# Substitutions in a minibinder against an acyl carrier protein

The target was an acyl carrier protein from Actinomycetes.

Target sequence: MDQSQFDQLVEEICAVQVTDPATPLVDLGVDSLHTVALVMAVEDRFGIELDPDALADLSHLSPAGLLRAVREQRQGAEPAPAAVPAER

Starting minibinder: SLREMSRFLKRQVRKILDPQAPGGPDAPRRIAEAVGPEDVREMERMHRELKRRGMEKALVAVGFDELISVAKAAARAA

Modelled complex:
């Protein structure tokens, strides 16, 4: 999922327009309860449970930051490398 | 644990952010029935623990603070 598609998800859940994905959700007028709902929707969409430590500063949480947290968590569970022989 | 507190918050939020009936005329009564005094007390305990950990800016902590406020306001309006 790219940033544009992720921004559409944010717009659907939070009923806002995401013109700049670097804009914190609080500056878009999204309250903390809808931010939690957004996190729940993201977790359901990606089949993950986001690490609460990745959300440790709500004042800086933007659509871009949230997608970055998703990608970083998926990198920690990264699938086995393609076509690489097993090496101890 | 922070993960357990996060899960508890999400459970409470699910009770009050019903996508089928957002903010109808019965919203305070619905909220007061769904998030009662025992849930508020538990959220207050968890919020105090998060503050002790220096995590008052985390989504979980801010979410508890706001939900506590919403639930108490709903109880007064109900």
């Amino acid at each position: 999922m790219d940033q544009s598609q992720f921004d559409q998800l944010v717009e659907e859940i939070c009923a806002v327009q995401v013109t700049d994905p670097a804009t914190p959700l609080v500056d878009l007028g999204v309250d903390s309860l809808h931010t939690v709902a957004l996190v729940m929707a993201v977790e359901d969409r990606f089949g993950i449970e986001l690490d609460p430590d990745a959300l440790a500063d709500l004042s800086h949480l933007s659509p871009a930051g949230l997608l970055r947290a998703v990608r970083e968590q998926r990198q920690g569970a990264e699938p086995a490398p393609a076509a690489v022989p097993a090496e101890r | 644990s922070l993960r357990e507190m996060s899960r508890f918050l999400k459970r409470q939020v699910r009770k009050i952010l019903d996508p089928q009936a957002p903010g109808g005329p019965d919203a305070p009564r619905r909220i007061a029935e769904a998030v009662g005094p025992e849930d508020v007390r538990e959220m207050e305990r968890m919020h105090r623990e998060l503050k002790r950990r220096g995590m008052e800016k985390a989504l979980v902590a801010v979410g508890f603070d706001e939900l506590i406020s919403v639930a108490k306001a709903a109880a007064r309006a109900a």

Every structure and binding outcome described here came from computation, not from experimental measurement.

## Trial 1

The binder was changed from K to N at position 57 and K to R at position 72, with essentially no predicted consequence for complex formation. The starting design remained the current lead.

In a binder loop, K57 had rested against target D57 and made a backbone hydrogen bond with target L58. N57 lost the packing but kept the bond, which uses no side-chain atoms. Position 72, in helix 4, made no lasting contact with the target as K or R.

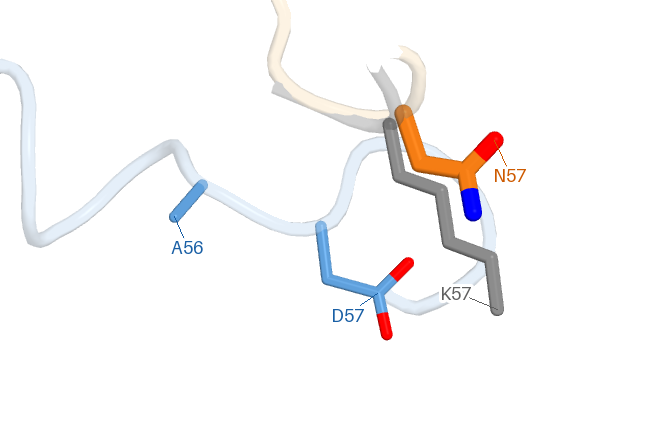
K to N at position 57 near target A56 and D57, with the old side chain gray, the new one orange and target residues blue. Each close-up shows one of several predicted models, with close polar atoms joined by dashes; a bond that most other predictions lack is treated as absent in the text.

## Trial 2

The variant with K to R at position 57 and L to A at position 67 was predicted to be a far weaker binder than the current lead.

Binder K57 had contacted target D57 and L58, while L67 in helix 4 had leaned on target L33. The variant could not be placed reliably, so its contacts were unknown, and neither substitution could be blamed alone.

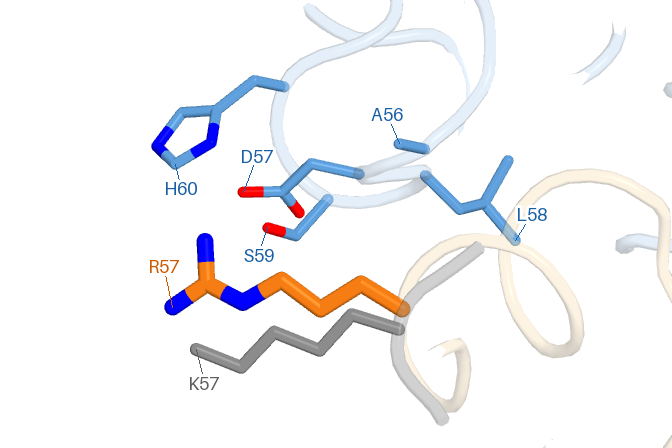
K to R at position 57, overlaid on the earlier pose, near target A56, D57 and L58.

## Trial 3

With L to R at position 59, the binder was expected to bind far worse.

L59 in helix 4 had nestled among target T35, V36, L55 and L58, with a backbone hydrogen bond to L55. No dependable complex emerged for the variant. This largely nonpolar pocket probably offered little to compensate for burying a charge.

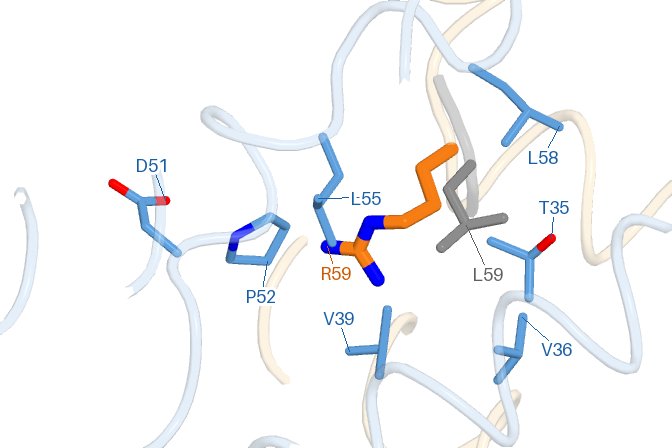
L to R at position 59, overlaid on the earlier pose, among target T35, V36, L55 and L58.

## Trial 4

Substituting L to M at position 2 brought a large predicted loss in complex formation.

L2, at the start of helix 1, had lain against target P52. The variant's position on the target was uncertain. Methionine is more flexible than leucine but similarly nonpolar, and the old contact did not explain so large an effect.

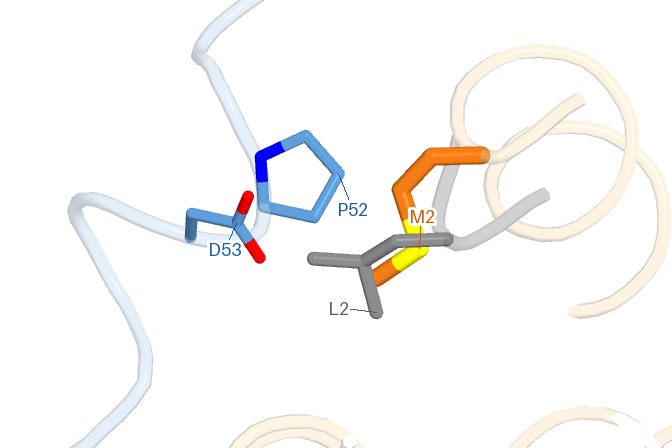
L to M at position 2 beside target P52 and D53.

## Trial 5

The variant with V to W at position 13 was modelled as a much weaker binder than the current lead.

V13 in helix 1 had met target V36, one small nonpolar side chain against another. Tryptophan may have been too bulky for that space, although there was no trustworthy model of the variant complex to confirm it.

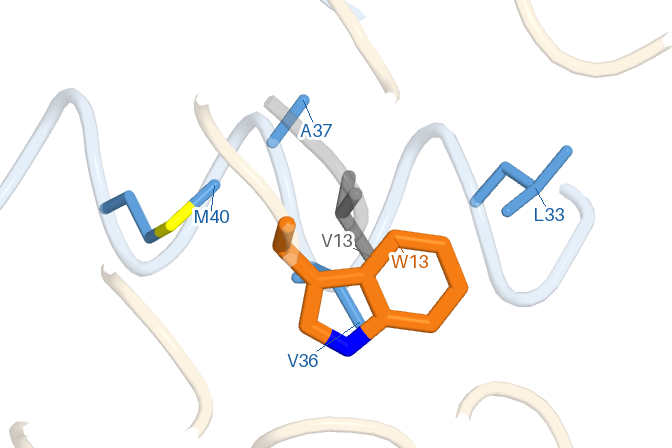
V to W at position 13 near target L33, V36, A37 and M40.

## Trial 6

With L to Y at position 2, I to F at position 16 and E to I at position 66, the binder was expected to bind far worse.

Binder Y2 left target P52 and only grazed E49, while F16 in helix 1 made fuller contact with target L33. In helix 4, I66 removed a negative charge near target D31 but gave up a hydrogen bond to target S32. Binder R3 also lost its salt bridge to target D51, and binder S6 its contact with P52. The start of helix 1 seemed to have loosened, though no single cause was isolated.

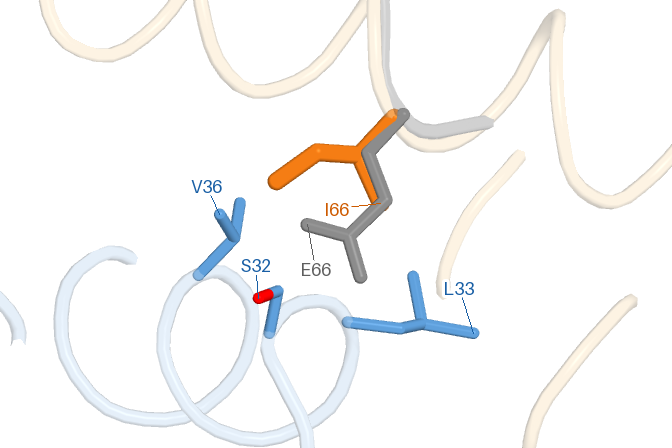
E to I at position 66 near target S32, L33 and V36, with the old binder overlaid on the new pose.

## Trial 7

Combining K to R at position 10, L to I at position 59 and E to D at position 66 gave a large computed loss in binding.

K10 in helix 1 had lain along target M40 and formed a salt bridge with E43. Binder L59 had filled the nonpolar pocket, and E66 had hydrogen-bonded to target S32. The variant found no convincing placement. Each substitution preserved chemical class, so length or shape probably mattered at one or more of these sites.

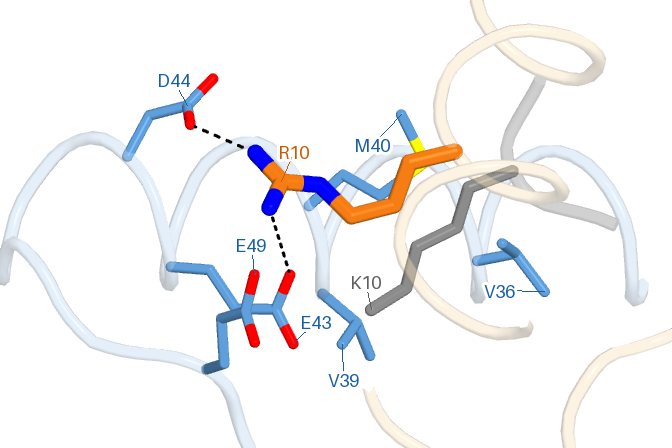
K to R at position 10 near target M40, E43 and D44.

## Trial 8

The variant with K to H at position 10, L to Y at position 59 and E to L at position 66 was predicted to be a weaker binder than the current lead.

Binder H10 replaced the salt bridge to target E43 with a hydrogen bond, and L66 could not hydrogen-bond to target S32. Y59 still occupied the pocket, but its backbone bond to target L55 disappeared, as did that between binder A58 and target A56. Any of these changes could have contributed.

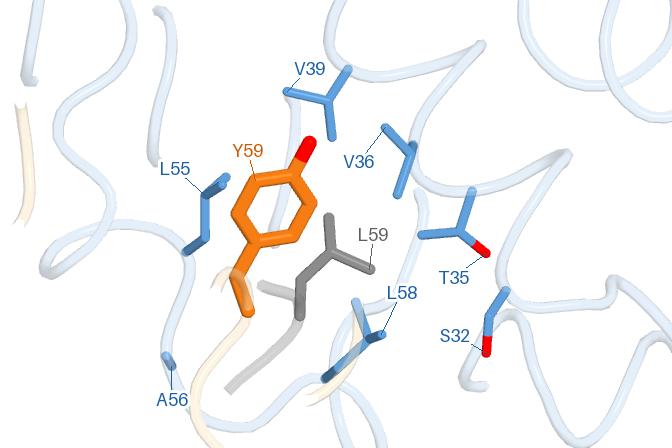
L to Y at position 59 among target V36, V39, L55 and L58.

## Trial 9

With G to A at position 63, the binder was expected to bind better, and this variant became the current lead.

G63 in helix 4 had brushed target S32 and L33. Alanine kept those light contacts and just reached target V36. Its methyl group may have filled a small gap, or steadied the helix, since alanine favors helical structure more than glycine does.

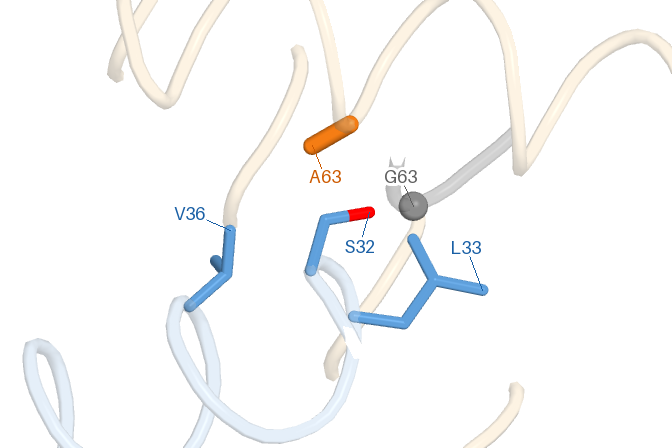
G to A at position 63 near target S32, L33 and V36.

## Trial 10

The predicted consequence of K to R at position 57 and L to F at position 59 was a large loss in binding.

Binder R57 gained a salt bridge with target D57, and F59 reached target V39. However, the backbone hydrogen bonds from binder positions 57 to 59 to target L58, A56 and L55 all vanished. As with tyrosine earlier, the ring may have pushed the backbones apart, though arginine could have shared responsibility.

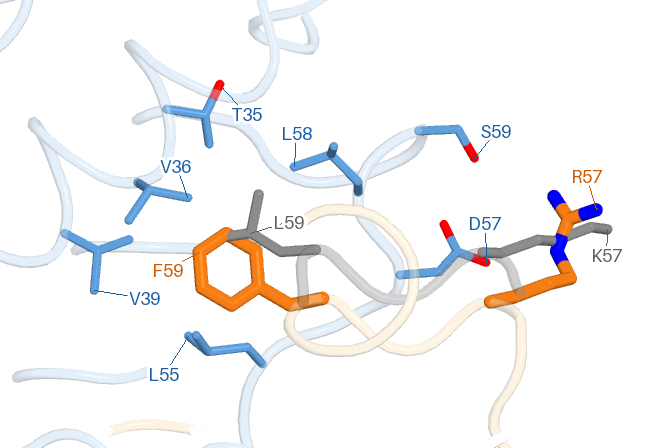
L to F at position 59 and K to R at position 57 near target V39, L55, D57 and L58.

## Trial 11

The variant with P to I at position 19, A to S at position 58 and E to Q at position 66 was modelled as a stronger binder and became the current lead.

In the preceding lead, binder E66 had only rested on target L33. Q66 kept that contact and hydrogen-bonded to target D31 and S32, including the S32 backbone. A neutral amide can donate hydrogen bonds to an aspartate that glutamate would repel. Binder S58 kept alanine's contacts with target A56, and position 19 stayed off the interface. Glutamine thus offered the most visible explanation, but was not tested alone.

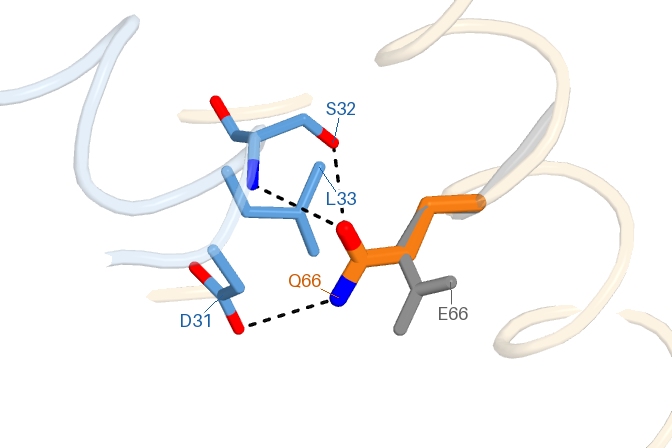
E to Q at position 66 beside target D31, S32 and L33.

## Trial 12

With R to F at position 14 and V to S at position 62, the binder was expected to bind worse.

F14 in helix 1 pressed more fully against target M40 than arginine had, while binder V13 lost contact with it. In helix 4, S62 traded valine's packing against target S32 and L58 for a hydrogen bond to S32, and binder Q66 lost a bond to that serine. The new contacts seemed to displace existing ones.

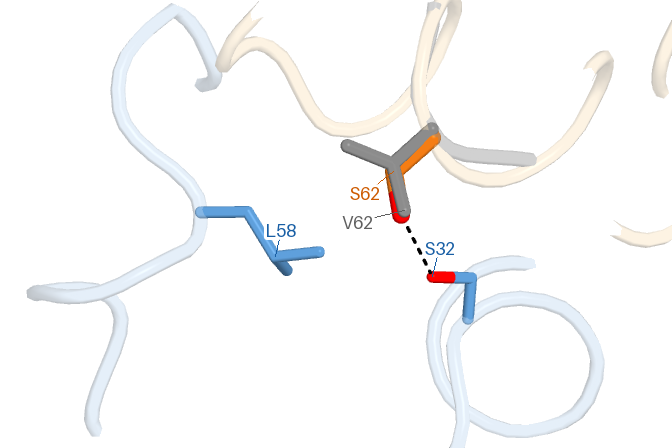
V to S at position 62 near target S32 and L58.

## Trial 13

Substituting S to N at position 58 and A to S at position 63 caused a large predicted loss in complex formation.

Binder N58 added a hydrogen bond to the backbone of target P52, but neighboring L59 lost its backbone bond to target L55. Binder S63 kept alanine's light contacts while bringing a hydroxyl near nonpolar target L33 and V36. Either the disturbed backbone or the added polarity might have been costly.

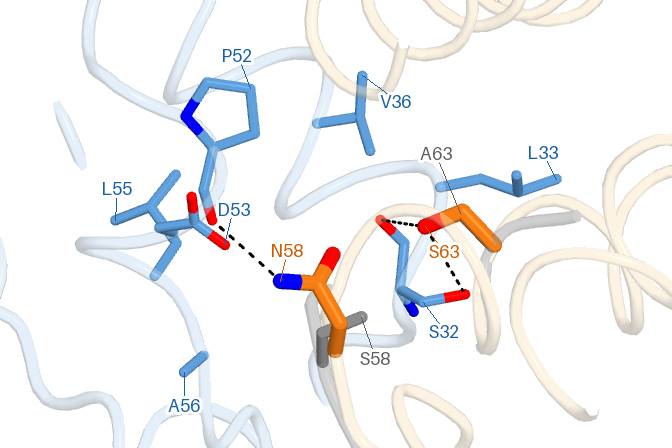
S to N at position 58 and A to S at position 63 with target L33, V36, P52 and A56.

## Trial 14

The variant with G to T at position 36 was about equal to the current lead in predicted binding and was not kept.

This binder loop position had no persistent contact with the target before or after. Binder V13 lost its contact with target M40, apparently at little cost.

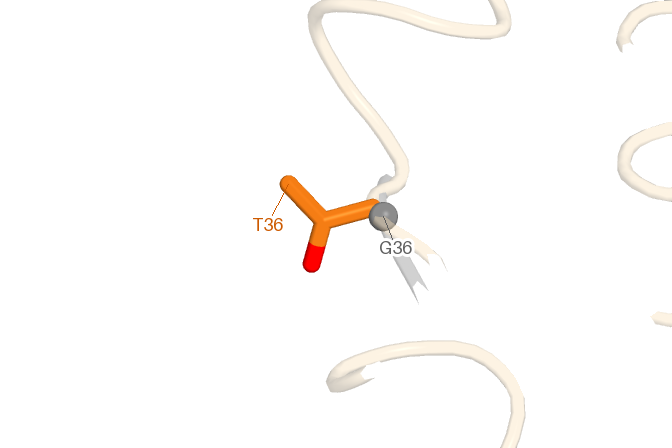
G to T at position 36, with no target residue close enough to draw.

## Trial 15

With A to L at position 63 and Q to I at position 66, the binder was expected to bind far worse.

No reliable bound arrangement was found. Leucine may have crowded target S32, L33 and V36, which binder A63 had only skimmed. Isoleucine also lacked the amide with which Q66 had bonded to target D31 and S32.

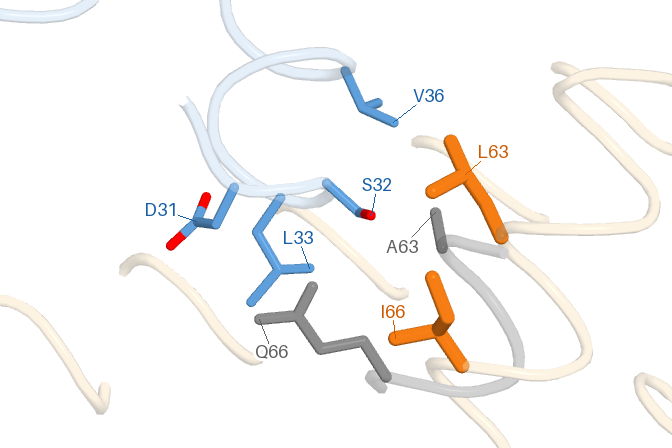
Q to I at position 66 and A to L at position 63 near target D31, S32, L33 and V36.

## Trial 16

Together, L to F at position 9, L to V at position 17 and S to E at position 58 produced a large computed loss in binding.

In helix 1, L9 had lightly touched target V36, and L17 target L33, H34 and A37. Binder S58 had sat against target A56. Glutamate there might have been repelled by target D53 and D57, but the variant complex was too uncertain to separate this from the size changes in helix 1.

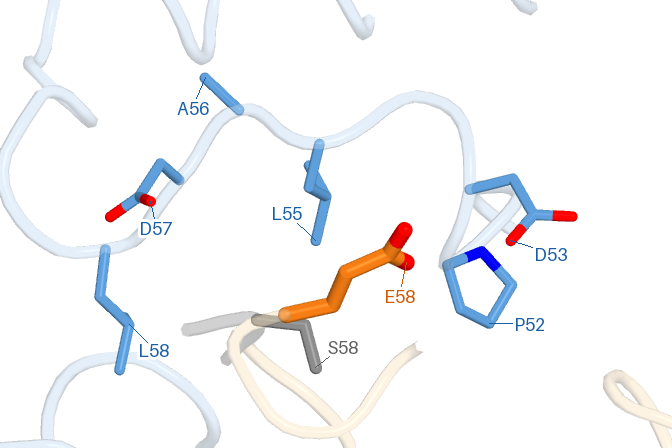
S to E at position 58 near target D53, A56 and D57.

## Trial 17

The variant with K to R at position 72 was predicted to bind much like the current lead, which stayed unchanged.

As in the first trial, neither side chain engaged the target, and the positive charge was preserved.

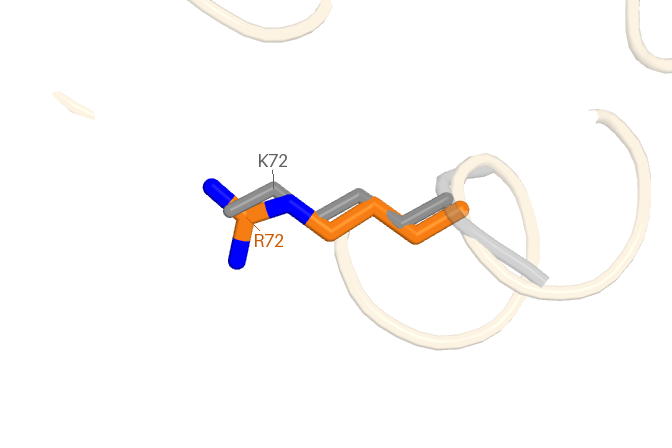
K to R at position 72, with no target residue close enough to draw.

## Trial 18

With V to D at position 60 and L to A at position 67, the binder was expected to bind better, and the variant became the current lead.

Binder D60 only grazed target P52, as valine had, and A67 retained just a light touch on target L33. Binder A63 now settled against target S32, while binder S6 and V13 lost contacts with target P52 and M40, respectively. Helix 4 may have seated differently, but the contacts did not clearly explain the gain. The alanine had also appeared in trial 2, a reminder that a losing pair need not condemn both members.

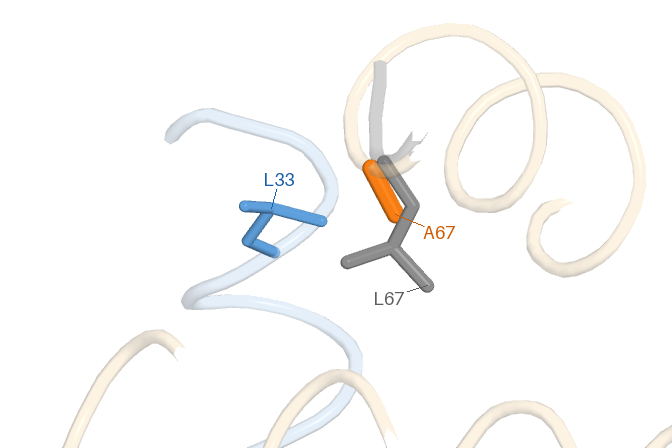
L to A at position 67 beside target L33.

## Trial 19

Substituting R to K at position 3 and K to D at position 57 made no appreciable difference to predicted binding, so the current lead was retained.

R3 in helix 1 had formed a salt bridge with target E49, hydrogen-bonded to its backbone and rested on target P52. K3 scarcely reached either residue. The binder's new D57 kept the backbone bond to target L58. The contacts did not explain why losing the arginine's interactions cost so little.

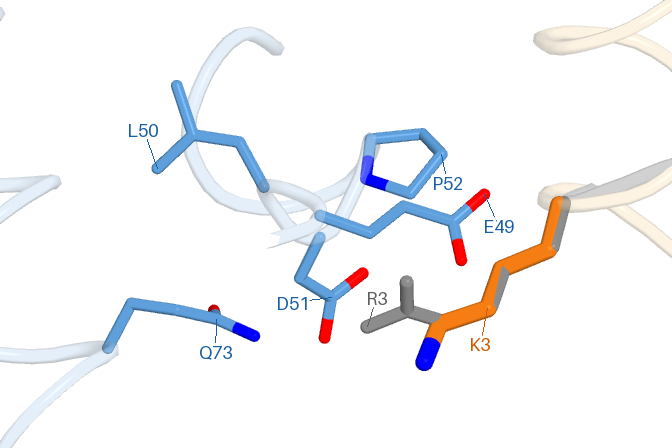
R to K at position 3 near target E49, D51 and P52.

## The best design and what the predictions favored

The best design came from trial 18 and was predicted to bind far better than the start. It carried P to I at position 19, A to S at position 58, V to D at position 60, G to A at position 63, E to Q at position 66 and L to A at position 67.

Final sequence: SLREMSRFLKRQVRKILDIQAPGGPDAPRRIAEAVGPEDVREMERMHRELKRRGMEKSLDAVAFDQAISVAKAAARAA

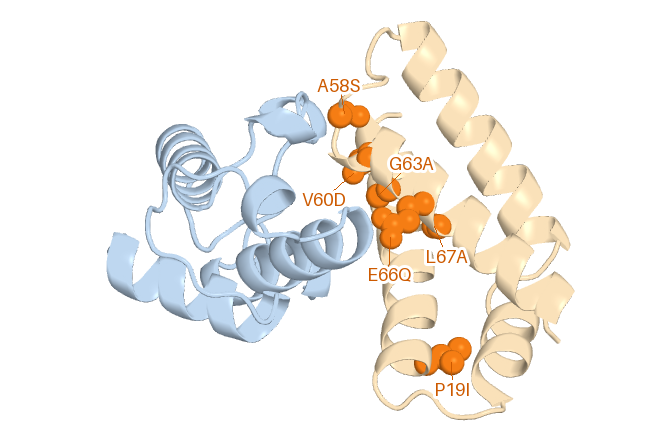
The final complex, with the target pale blue, the binder pale orange and side chains that differ from the start as orange spheres.

The predictions favored leucine at binder position 59, in the pocket formed by target T35, V36, L55 and L58, with the backbone hydrogen bonds of binder positions 57 to 59 intact. Arginine at 59 was strongly disfavored on its own, as were combinations containing isoleucine or phenylalanine, and one with tyrosine also lost. Position 57 accepted K, N or D, whereas R appeared only in losing pairs. At 58, small A or S accompanied better results than N or E.

Along helix 4, the favored binder had nonpolar valine at 62, alanine at 63 and a neutral hydrogen-bond donor, glutamine, at 66 facing target D31 and S32. Only the alanine's benefit was isolated. Combinations with a larger or polar residue at 63, or a nonpolar one at 66, all fared worse. Position 67 did not need a large side chain, at least alongside D60.

On helix 1, the predictions favored keeping L2 against target P52, compact V13 against target L33 and V36, and K10 paired with target E43. Binder R3 and R7 met the charge of target E49, and binder L17 covered target L33 and H34. The modelled results argued against methionine at 2, tryptophan at 13, and any new side-chain contact gained at the expense of the backbone bonds around binder L59.